# Mutating a minibinder against Cardiobacterium MmcQ

The starting design was a 78-residue minibinder that the model could not place on its target with any confidence. That target was the MmcQ protein from Cardiobacterium, although the sequence used may cover just one domain.

Target sequence: MSAVFIVIEKMIPQMLLTEIERRYGVVPEYLWRDAPDYAVFRHAENRKWFAVLLNPPGVRLGLAQTEAVWVLNVKALPENLVILRGMDGVLPAYHMNKSHWLSLHLAALPDAVILDLLDDSFQLTRKKFKPRILHDAPA

Starting binder: MIYKLPLKNVPKYEADLDLLVAPLEEMFKKAGLDKEFAPAKVEGNNVYFPDQDDDSVYMGWLEDGVLYARKVPPSAVQ

Co-folded model of the target and the binder:
């Protein structure tokens, strides 16, 4: 029992929920009646989604397995998507726009990679407007 | 207001209505709107897309090779 909780080599959904709350102060929202386990994480300040936790059947992700697998959807820059999807366990996004999002297979990726890409998504979605709007300088 | 976007490869979308999220976002971008969606519900050939930013809901459907969408009351989601 205690050894399992000390070893953090693979991220499980509950650990991910805890880490997101610890890092960002964000708790999950469950917005889909037909998919009550799907969790959305959004910024309080602008309401943008920065992550979505899902458990679709593997075949819906292009995998061979029919059983459910856990994925974390994160936003990424379009120019980075092809390079990132070259990594085993980084998949075209399920349920979201594949030109802007990725699905991270939790069981197949190192936890550090998952957390790094999650943080990139958090930072990418933090603000909607460009710095010049923040200058008080009239156009 | 009804938005529309002619699609290529309509059988692809008929086989998996989840794929409509990208054309839907393209449809709004062409109208000058930067919206992001995820499907919440499929009812027959209708797909309901909550808007991330303002909690409104859009209903999308395919007819004769064209994707249509219109805003619906949030209570219309089943």

Every structure here, and every verdict on whether binding rose, fell or held steady, came from computation rather than measurement. Each mutant was built from the best design so far, called the template, and compared with it. All mutations were in the binder.

## 1. Val21 to Ala

Changing Val21 to Ala, in the binder's second helix, made computed binding go down. The mutation removed two methyl groups, but neither design had a reliable position on the target, so no contacts explain the drop. The starting design remained the template.

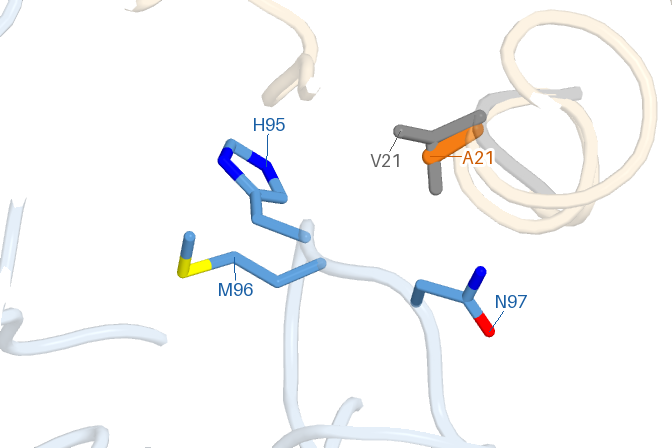
Val21 to Ala near target His95, Met96 and Asn97, with the old side chain in gray, the new one in orange and target residues in blue. In every panel, a dashed line is a polar contact in that particular model; the text goes by what most predictions agree on, which may be fewer bonds.

## 2. Ala38 to Met

With Ala38 changed to Met in the second strand, the modelled interface improved greatly. The binder now took up a definite position, with Met38 lying against target Trp32, Tyr38, Trp49, Val52 and His95. Methionine is long, flexible and nonpolar, so it probably filled this largely aromatic pocket in a way that alanine's single methyl group could not. This mutant became the template.

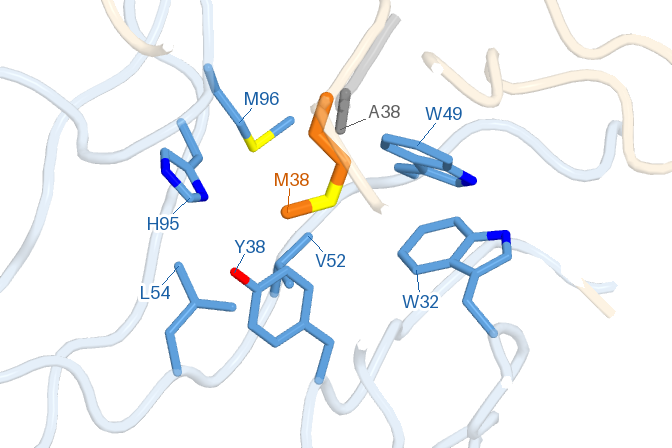
Ala38 to Met among target Trp32, Tyr38, Trp49, Val52, His95 and Met96.

## 3. Asp18 to Asn

Asp18 to Asn, in the second helix, was predicted to diminish binding sharply. The aspartate had rested against target Tyr94 and His95, hydrogen bonded to the His95 backbone and formed a salt bridge with target Lys98. With asparagine, the binder's placement became uncertain. The two side chains are nearly the same shape, which suggests that the negative charge mattered.

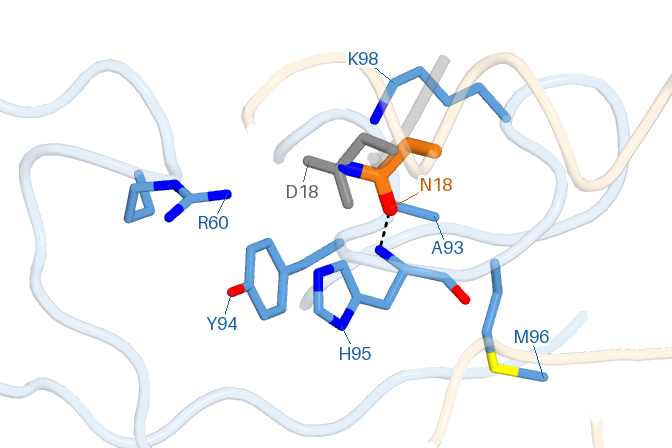
Asp18 to Asn beside target Tyr94, His95 and Lys98.

## 4. Met38 to Pro

Replacing Met38 with Pro left the design far less likely to bind, by the model. The methionine had reached into the pocket around target Trp32 and Trp49, and without it no dependable complex emerged. Proline is probably too short for that pocket, and its ring may also have distorted the strand.

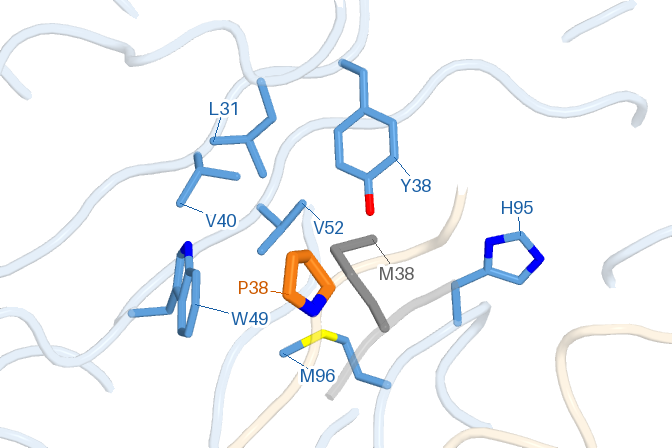
Met38 to Pro with target Tyr38, Trp49, Val52, His95 and Met96.

## 5. Asp51 to Leu

Computed binding fell steeply when Asp51, in the third strand, became Leu. The aspartate had only grazed target Trp49, yet the mutant had no clear position on the target. So faint a contact does not explain so large a loss.

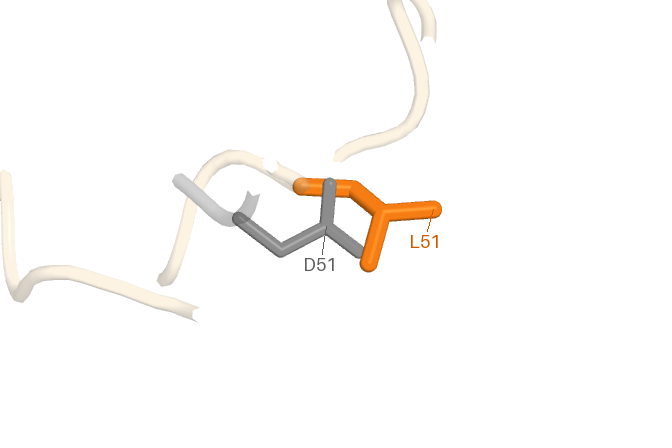
Asp51 to Leu, with no target residue near enough to be shown.

## 6. Asp51 to Ala

Asp51 to Ala was expected to hurt badly. Again a light touch on target Trp49 gave way to an uncertain placement. Since both a large and a small nonpolar replacement fared poorly, losing the aspartate seems a likelier cause than crowding. It may have supported the binder's local shape or its charge balance.

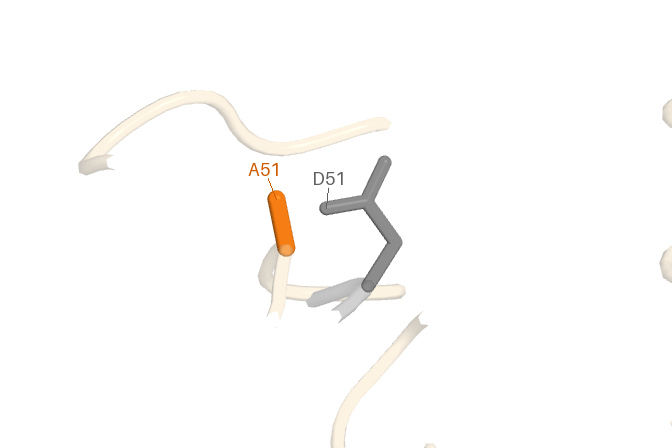
Asp51 to Ala, overlaid on the template's pose, with no target residue close enough to draw.

## 7. Ala22 to Gly and Gln52 to Met

Ala22 to Gly and Gln52 to Met together made the modelled interface deteriorate severely. In the helix, position 22 lost its slight contact with target Asn97. In a loop, Gln52 had lain against target Lys48 and Trp49. The new methionine left Lys48 but stayed on Trp49, bonded to it through the binder's backbone and reached target Met96 and Trp101. Binder Asp18 also gained a hydrogen bond to target His95.

Added contacts thus did not guarantee a better prediction. Glycine may have loosened the helix, or the loop may have needed its polar glutamine.

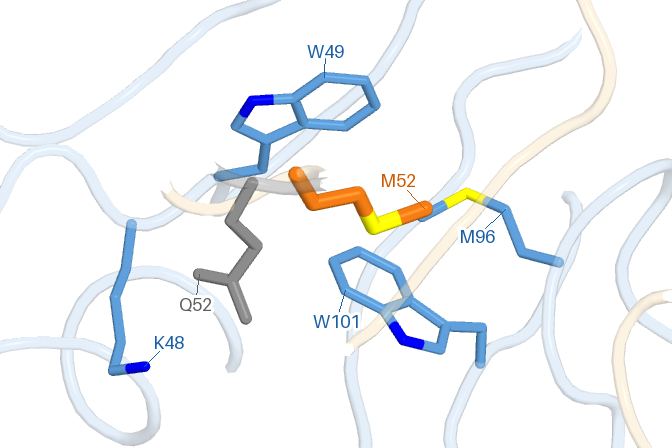
Gln52 to Met near target Lys48, Trp49, Met96 and Trp101.

## 8. Glu36 to Gln and Ala40 to Arg

Pairing Glu36 to Gln with Ala40 to Arg sent computed binding far down. From its loop, Glu36 had made a salt bridge with target Lys75 and a hydrogen bond to target Trp101, while Ala40 in the second strand had sat against target Trp32. The mutant could not be placed reliably. Either the lost charge pair or the bulky, positive arginine could have been responsible.

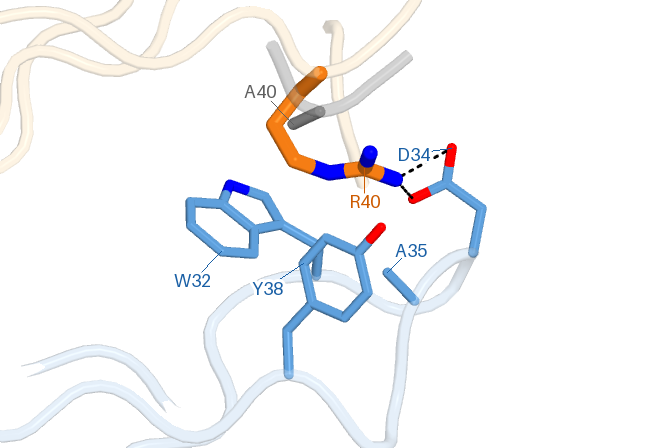
Ala40 to Arg beside target Trp32, Asp34, Ala35 and Tyr38.

## 9. Pro39 to Ile and Phe49 to Tyr

Pro39 to Ile and Phe49 to Tyr were jointly predicted to boost binding greatly. In the second strand, Pro39 had simply leaned on target His95. Isoleucine kept that contact and added a hydrogen bond between the two backbones, plausibly because it has the backbone NH that proline lacks. Binder position 49, in the third strand, made no consistent target contact before or after.

Elsewhere, binder Asp18 gained a hydrogen bond to target His95, binder Leu19 met target Lys98, and binder Lys41 formed a salt bridge with target Asp34. Binder Glu36 lost its bond to target Trp101. The contacts point toward Ile39, but neither mutation was tested alone. Both went into the new template.

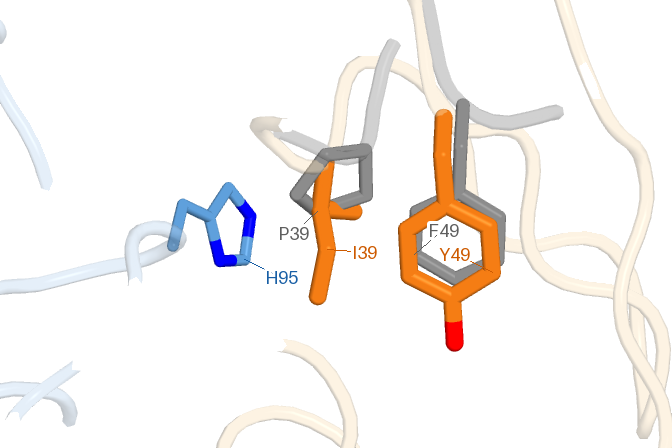
Pro39 to Ile and Phe49 to Tyr, shown with target His95.

## 10. Glu36 to Val and Val77 to Ala

Two loop mutations, Glu36 to Val and Val77 to Ala, made binding much less likely, by the model. Glu36 had paired with target Lys75, while Val77 had touched target Trp32 and shared a backbone hydrogen bond with target Arg33. No convincing complex remained. This was another poor result without the negative charge at position 36, although the shorter side chain at 77 may have contributed.

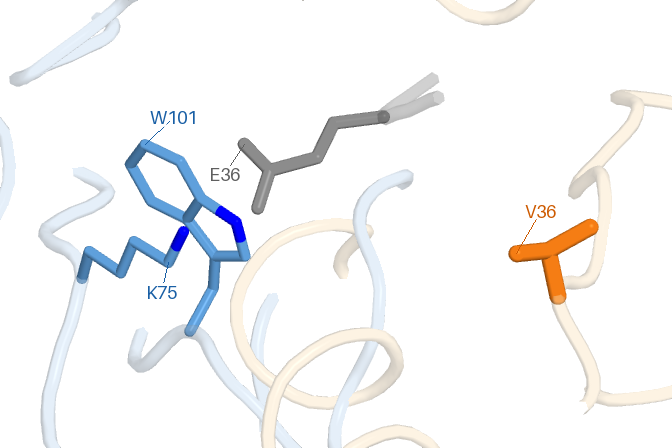
Glu36 to Val, laid onto the template's pose, near target Lys75 and Trp101.

## 11. Ile39 to His

The modelled interface deteriorated sharply when Ile39 became His. The histidine still lay against target His95, kept the bond between the backbones and even added another from its own backbone to that residue. These contacts do not explain the loss. One possibility is that isoleucine, a branched residue well suited to strands, held this segment in better shape.

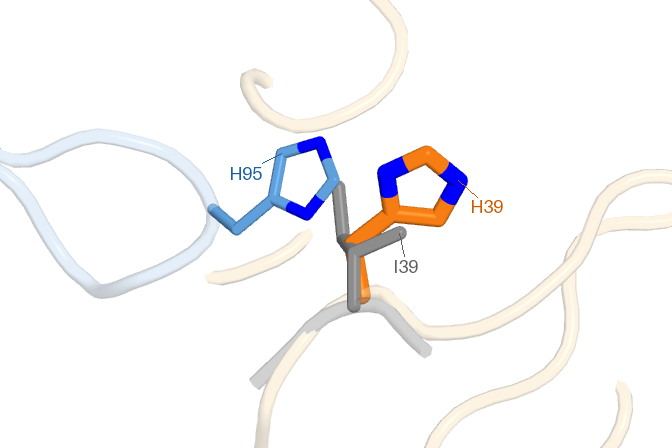
Ile39 to His next to target His95.

## 12. Lys41 to Arg and Ala76 to Val

Lys41 to Arg with Ala76 to Val was expected to hurt a great deal. Lys41, in the second strand, had formed a salt bridge with target Asp34, and loop residue Ala76 had just brushed target Arg33 and Asp34. The mutant's position was left in doubt. Arginine preserves the charge, so extra bulk or altered shape at either site is a plausible cause.

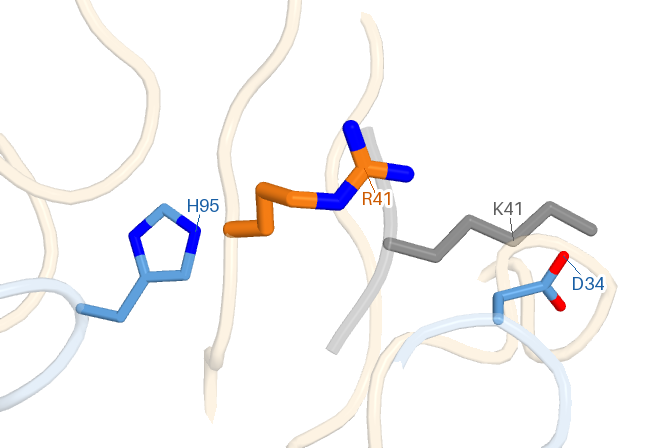
Lys41 to Arg, superimposed on the template's pose, with target Asp34 and His95.

## 13. Pro50 to Lys and Asp51 to Leu

Computed binding dropped heavily with Pro50 to Lys and Asp51 to Leu, neighbors in the third strand. Locally little changed: position 50 still met target Trp32, and position 51 still skimmed target Trp49.

Farther away, binder Asp18 lost a hydrogen bond to target His95, binder Leu19 left target Lys98, and binder Val21 moved from target Asn97 to His95 and Lys98. The backbone of binder Ala15 gained a bond to target Arg60. Asp51 to Leu had been damaging alone in an earlier template, so the lysine's share is unclear.

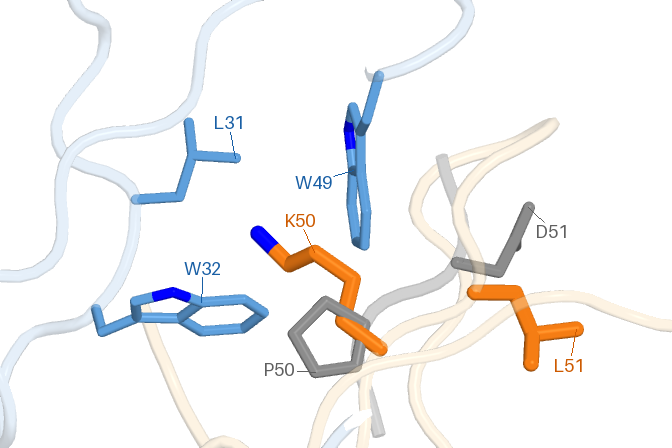
Pro50 to Lys and Asp51 to Leu near target Leu31, Trp32 and Trp49.

## 14. Ala40 to Val and Gln52 to Val

Changing both Ala40 and Gln52 to Val was predicted to diminish binding. Position 40 kept target Trp32 and added target Tyr38. Position 52 lost target Lys48, and its side-chain hydrogen bond to the backbone of target Trp49 gave way to a bond from its own backbone. Binder Asp55 lost a salt bridge with target Arg47, while binder Glu36 regained its bond to target Trp101. The polar contacts lost around position 52 may have outweighed the gains.

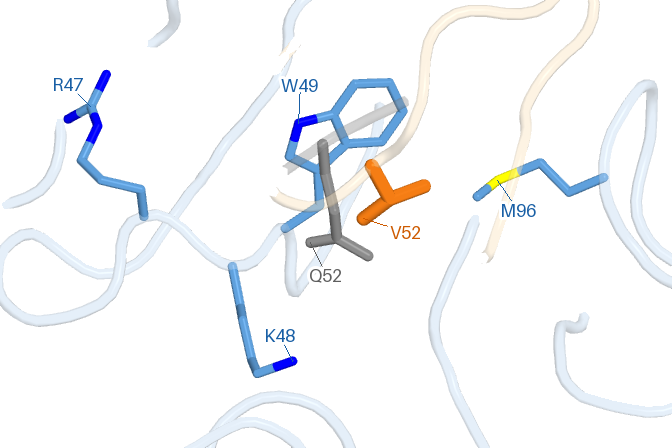
Gln52 to Val beside target Arg47, Lys48, Trp49 and Met96.

## 15. Glu25 to Ile and Lys41 to Gln

A mutant carrying Glu25 to Ile and Lys41 to Gln was far less likely to bind, by the model. In the helix, isoleucine still touched target Asn97 but could not reproduce glutamate's hydrogen bond. The neutral glutamine hardly reached target Asp34 and made no salt bridge.

The binder also shifted. Its Leu17 and Val21 met target His95 and its Glu36 bonded to target His100, while its Asp18, Leu19 and Val21 lost links to target His95, Lys98 and Met96, respectively. One or both of the replaced polar residues may have helped keep it aligned.

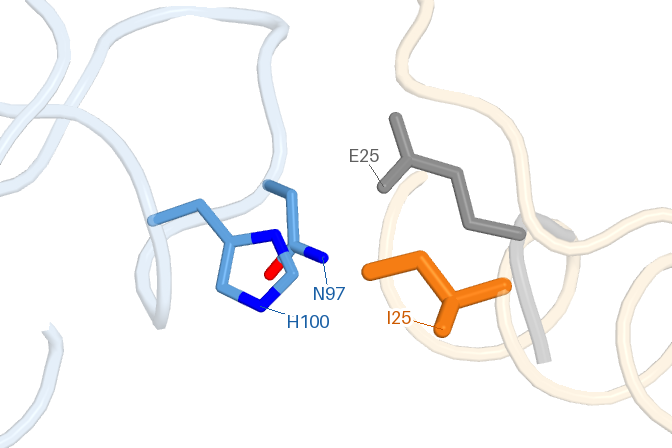
Glu25 to Ile with target Asn97 and His100.

## 16. Ala22 to Val and Asp55 to Ser

Ala22 to Val plus Asp55 to Ser drove computed binding steeply down. Ala22 had made only glancing contact with target Asn97, whereas Asp55, in the fourth strand, had formed salt bridges with target Arg42 and Arg47. The mutant found no trustworthy position. Losing an acid beside those arginines is a natural explanation, though the larger residue at 22 cannot be ruled out.

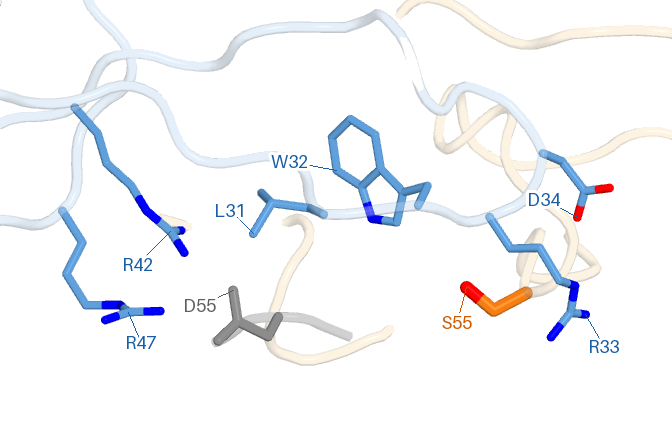
Asp55 to Ser, overlaid on the template's pose, with target residues including Arg33, Arg42 and Arg47.

## 17. Met38 to Asp and Ile39 to Glu

With Met38 changed to Asp and Ile39 to Glu, the modelled interface deteriorated drastically. The methionine had nestled among target Trp32, Tyr38, Trp49, Val52 and Met96, and the isoleucine had lain along target His95. The acidic pair left the binder without a credible placement. Burying charge in a nonpolar pocket is costly, which probably compounded the loss of packing.

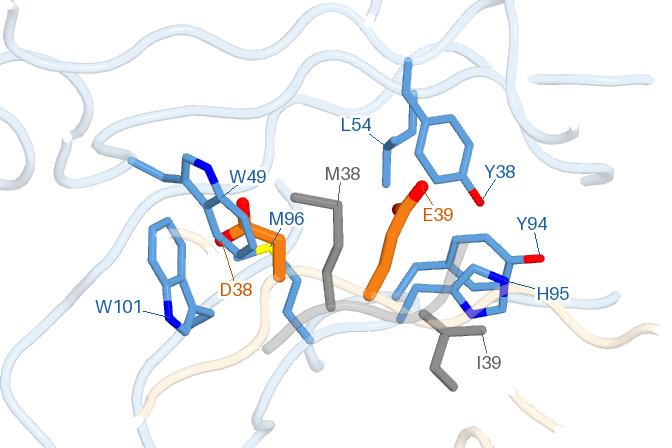
Met38 to Asp and Ile39 to Glu, laid onto the template's pose, near target Tyr38, Trp49, His95 and Met96.

## 18. Leu17 to Pro and Pro50 to Ile

Leu17 to Pro and Pro50 to Ile made computed binding go up. Position 17, in the second helix, had no lasting target contact in either form. Pro50 had touched only target Trp32, whereas isoleucine also reached target Trp49, and the backbone of binder Gln52 gained a hydrogen bond to that tryptophan.

Binder Met38 lost contact with target Tyr38, and binder Lys41 let go of target Asp34, so that salt bridge appears dispensable. Better nonpolar coverage of the tryptophans may explain the gain, although Pro17 could have contributed indirectly. This mutant became the template.

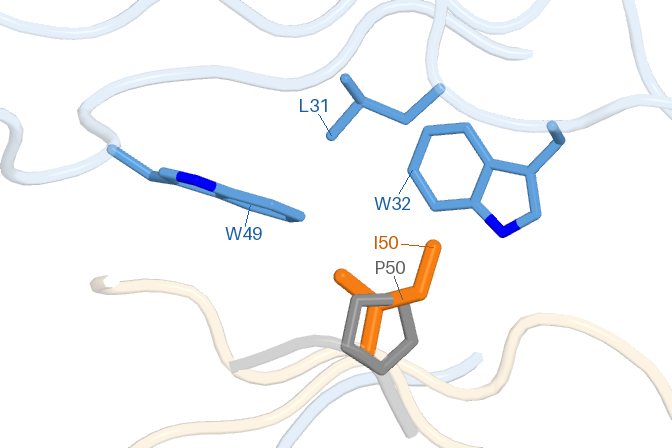
Pro50 to Ile beside target Leu31, Trp32 and Trp49.

## 19. Val21 to Leu and Ile50 to Leu

Val21 to Leu with Ile50 to Leu was expected to hurt. Both leucines touched more of the target: position 21 added His95 to Met96 and Asn97, and position 50 added Leu31 to Trp32 and Trp49. Binder Glu36 also bonded to target Trp101. However, binder Asp18 lost contact with target Tyr94, as did binder Leu19 with target Lys98. The new shapes may have nudged the helix out of its fit.

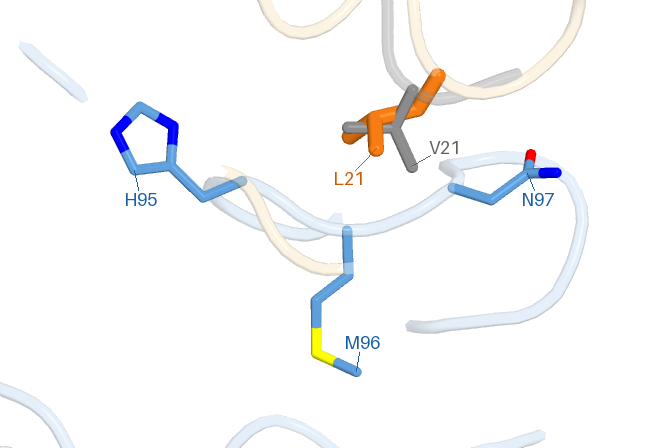
Val21 to Leu near target His95, Met96 and Asn97.

## The final design

The best design overall was mutant 18, which carried Leu17 to Pro, Ala38 to Met, Pro39 to Ile, Phe49 to Tyr and Pro50 to Ile. Its computed binding was far above that of the starting design, and its interface was predicted with confidence.

Final binder: MIYKLPLKNVPKYEADPDLLVAPLEEMFKKAGLDKEFMIAKVEGNNVYYIDQDDDSVYMGWLEDGVLYARKVPPSAVQ

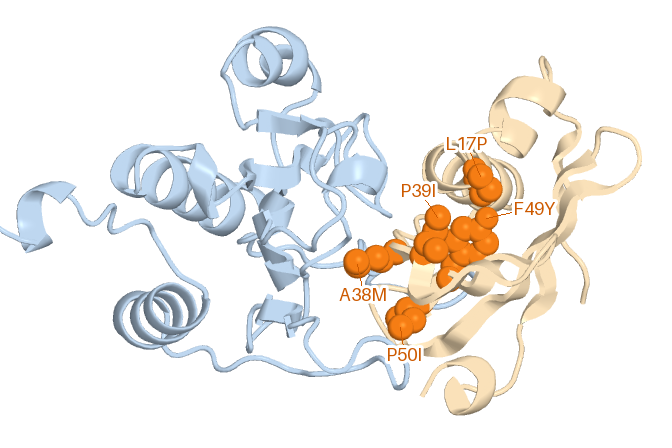
The final complex, with the target in pale blue, the binder in pale orange and side chains that differ from the start as orange spheres.

## What this target wants from a binder

The predictions favor a nonpolar center. The clearest evidence was for a long, flexible methionine at binder position 38, reaching among target Trp32, Trp49, Val52, His95 and Met96. Around it, the best design placed Ile39 backbone to backbone with target His95, a small Ala40 on target Trp32, and Ile50 across both tryptophans. Each isoleucine arrived with a second mutation, so its individual contribution is less certain.

At the rim, the predictions favor acids facing the target's positive residues: binder Asp18 with Lys98, Glu36 with Lys75, Asp53 with Lys48 and Asp55 with Arg42, even though Asp55 also lay near the like-charged target Glu29. Of these, only Asp18 was tested alone, and Asp53 was never changed. Hydrogen bonds completed the edge, from binder Glu25 to target Asn97, from the backbone of binder Gln52 to target Arg42 and Trp49, and from the backbone of binder Val77 to target Arg33.

The predictions argue against proline at binder position 38, histidine at 39, a pair of acids at those positions, and neutralizing the rim. They also favor keeping binder Asp51, despite its minimal contact. Finally, they discourage choosing a side chain just because it touches more of the target, since several mutants gained contacts while their computed binding went down.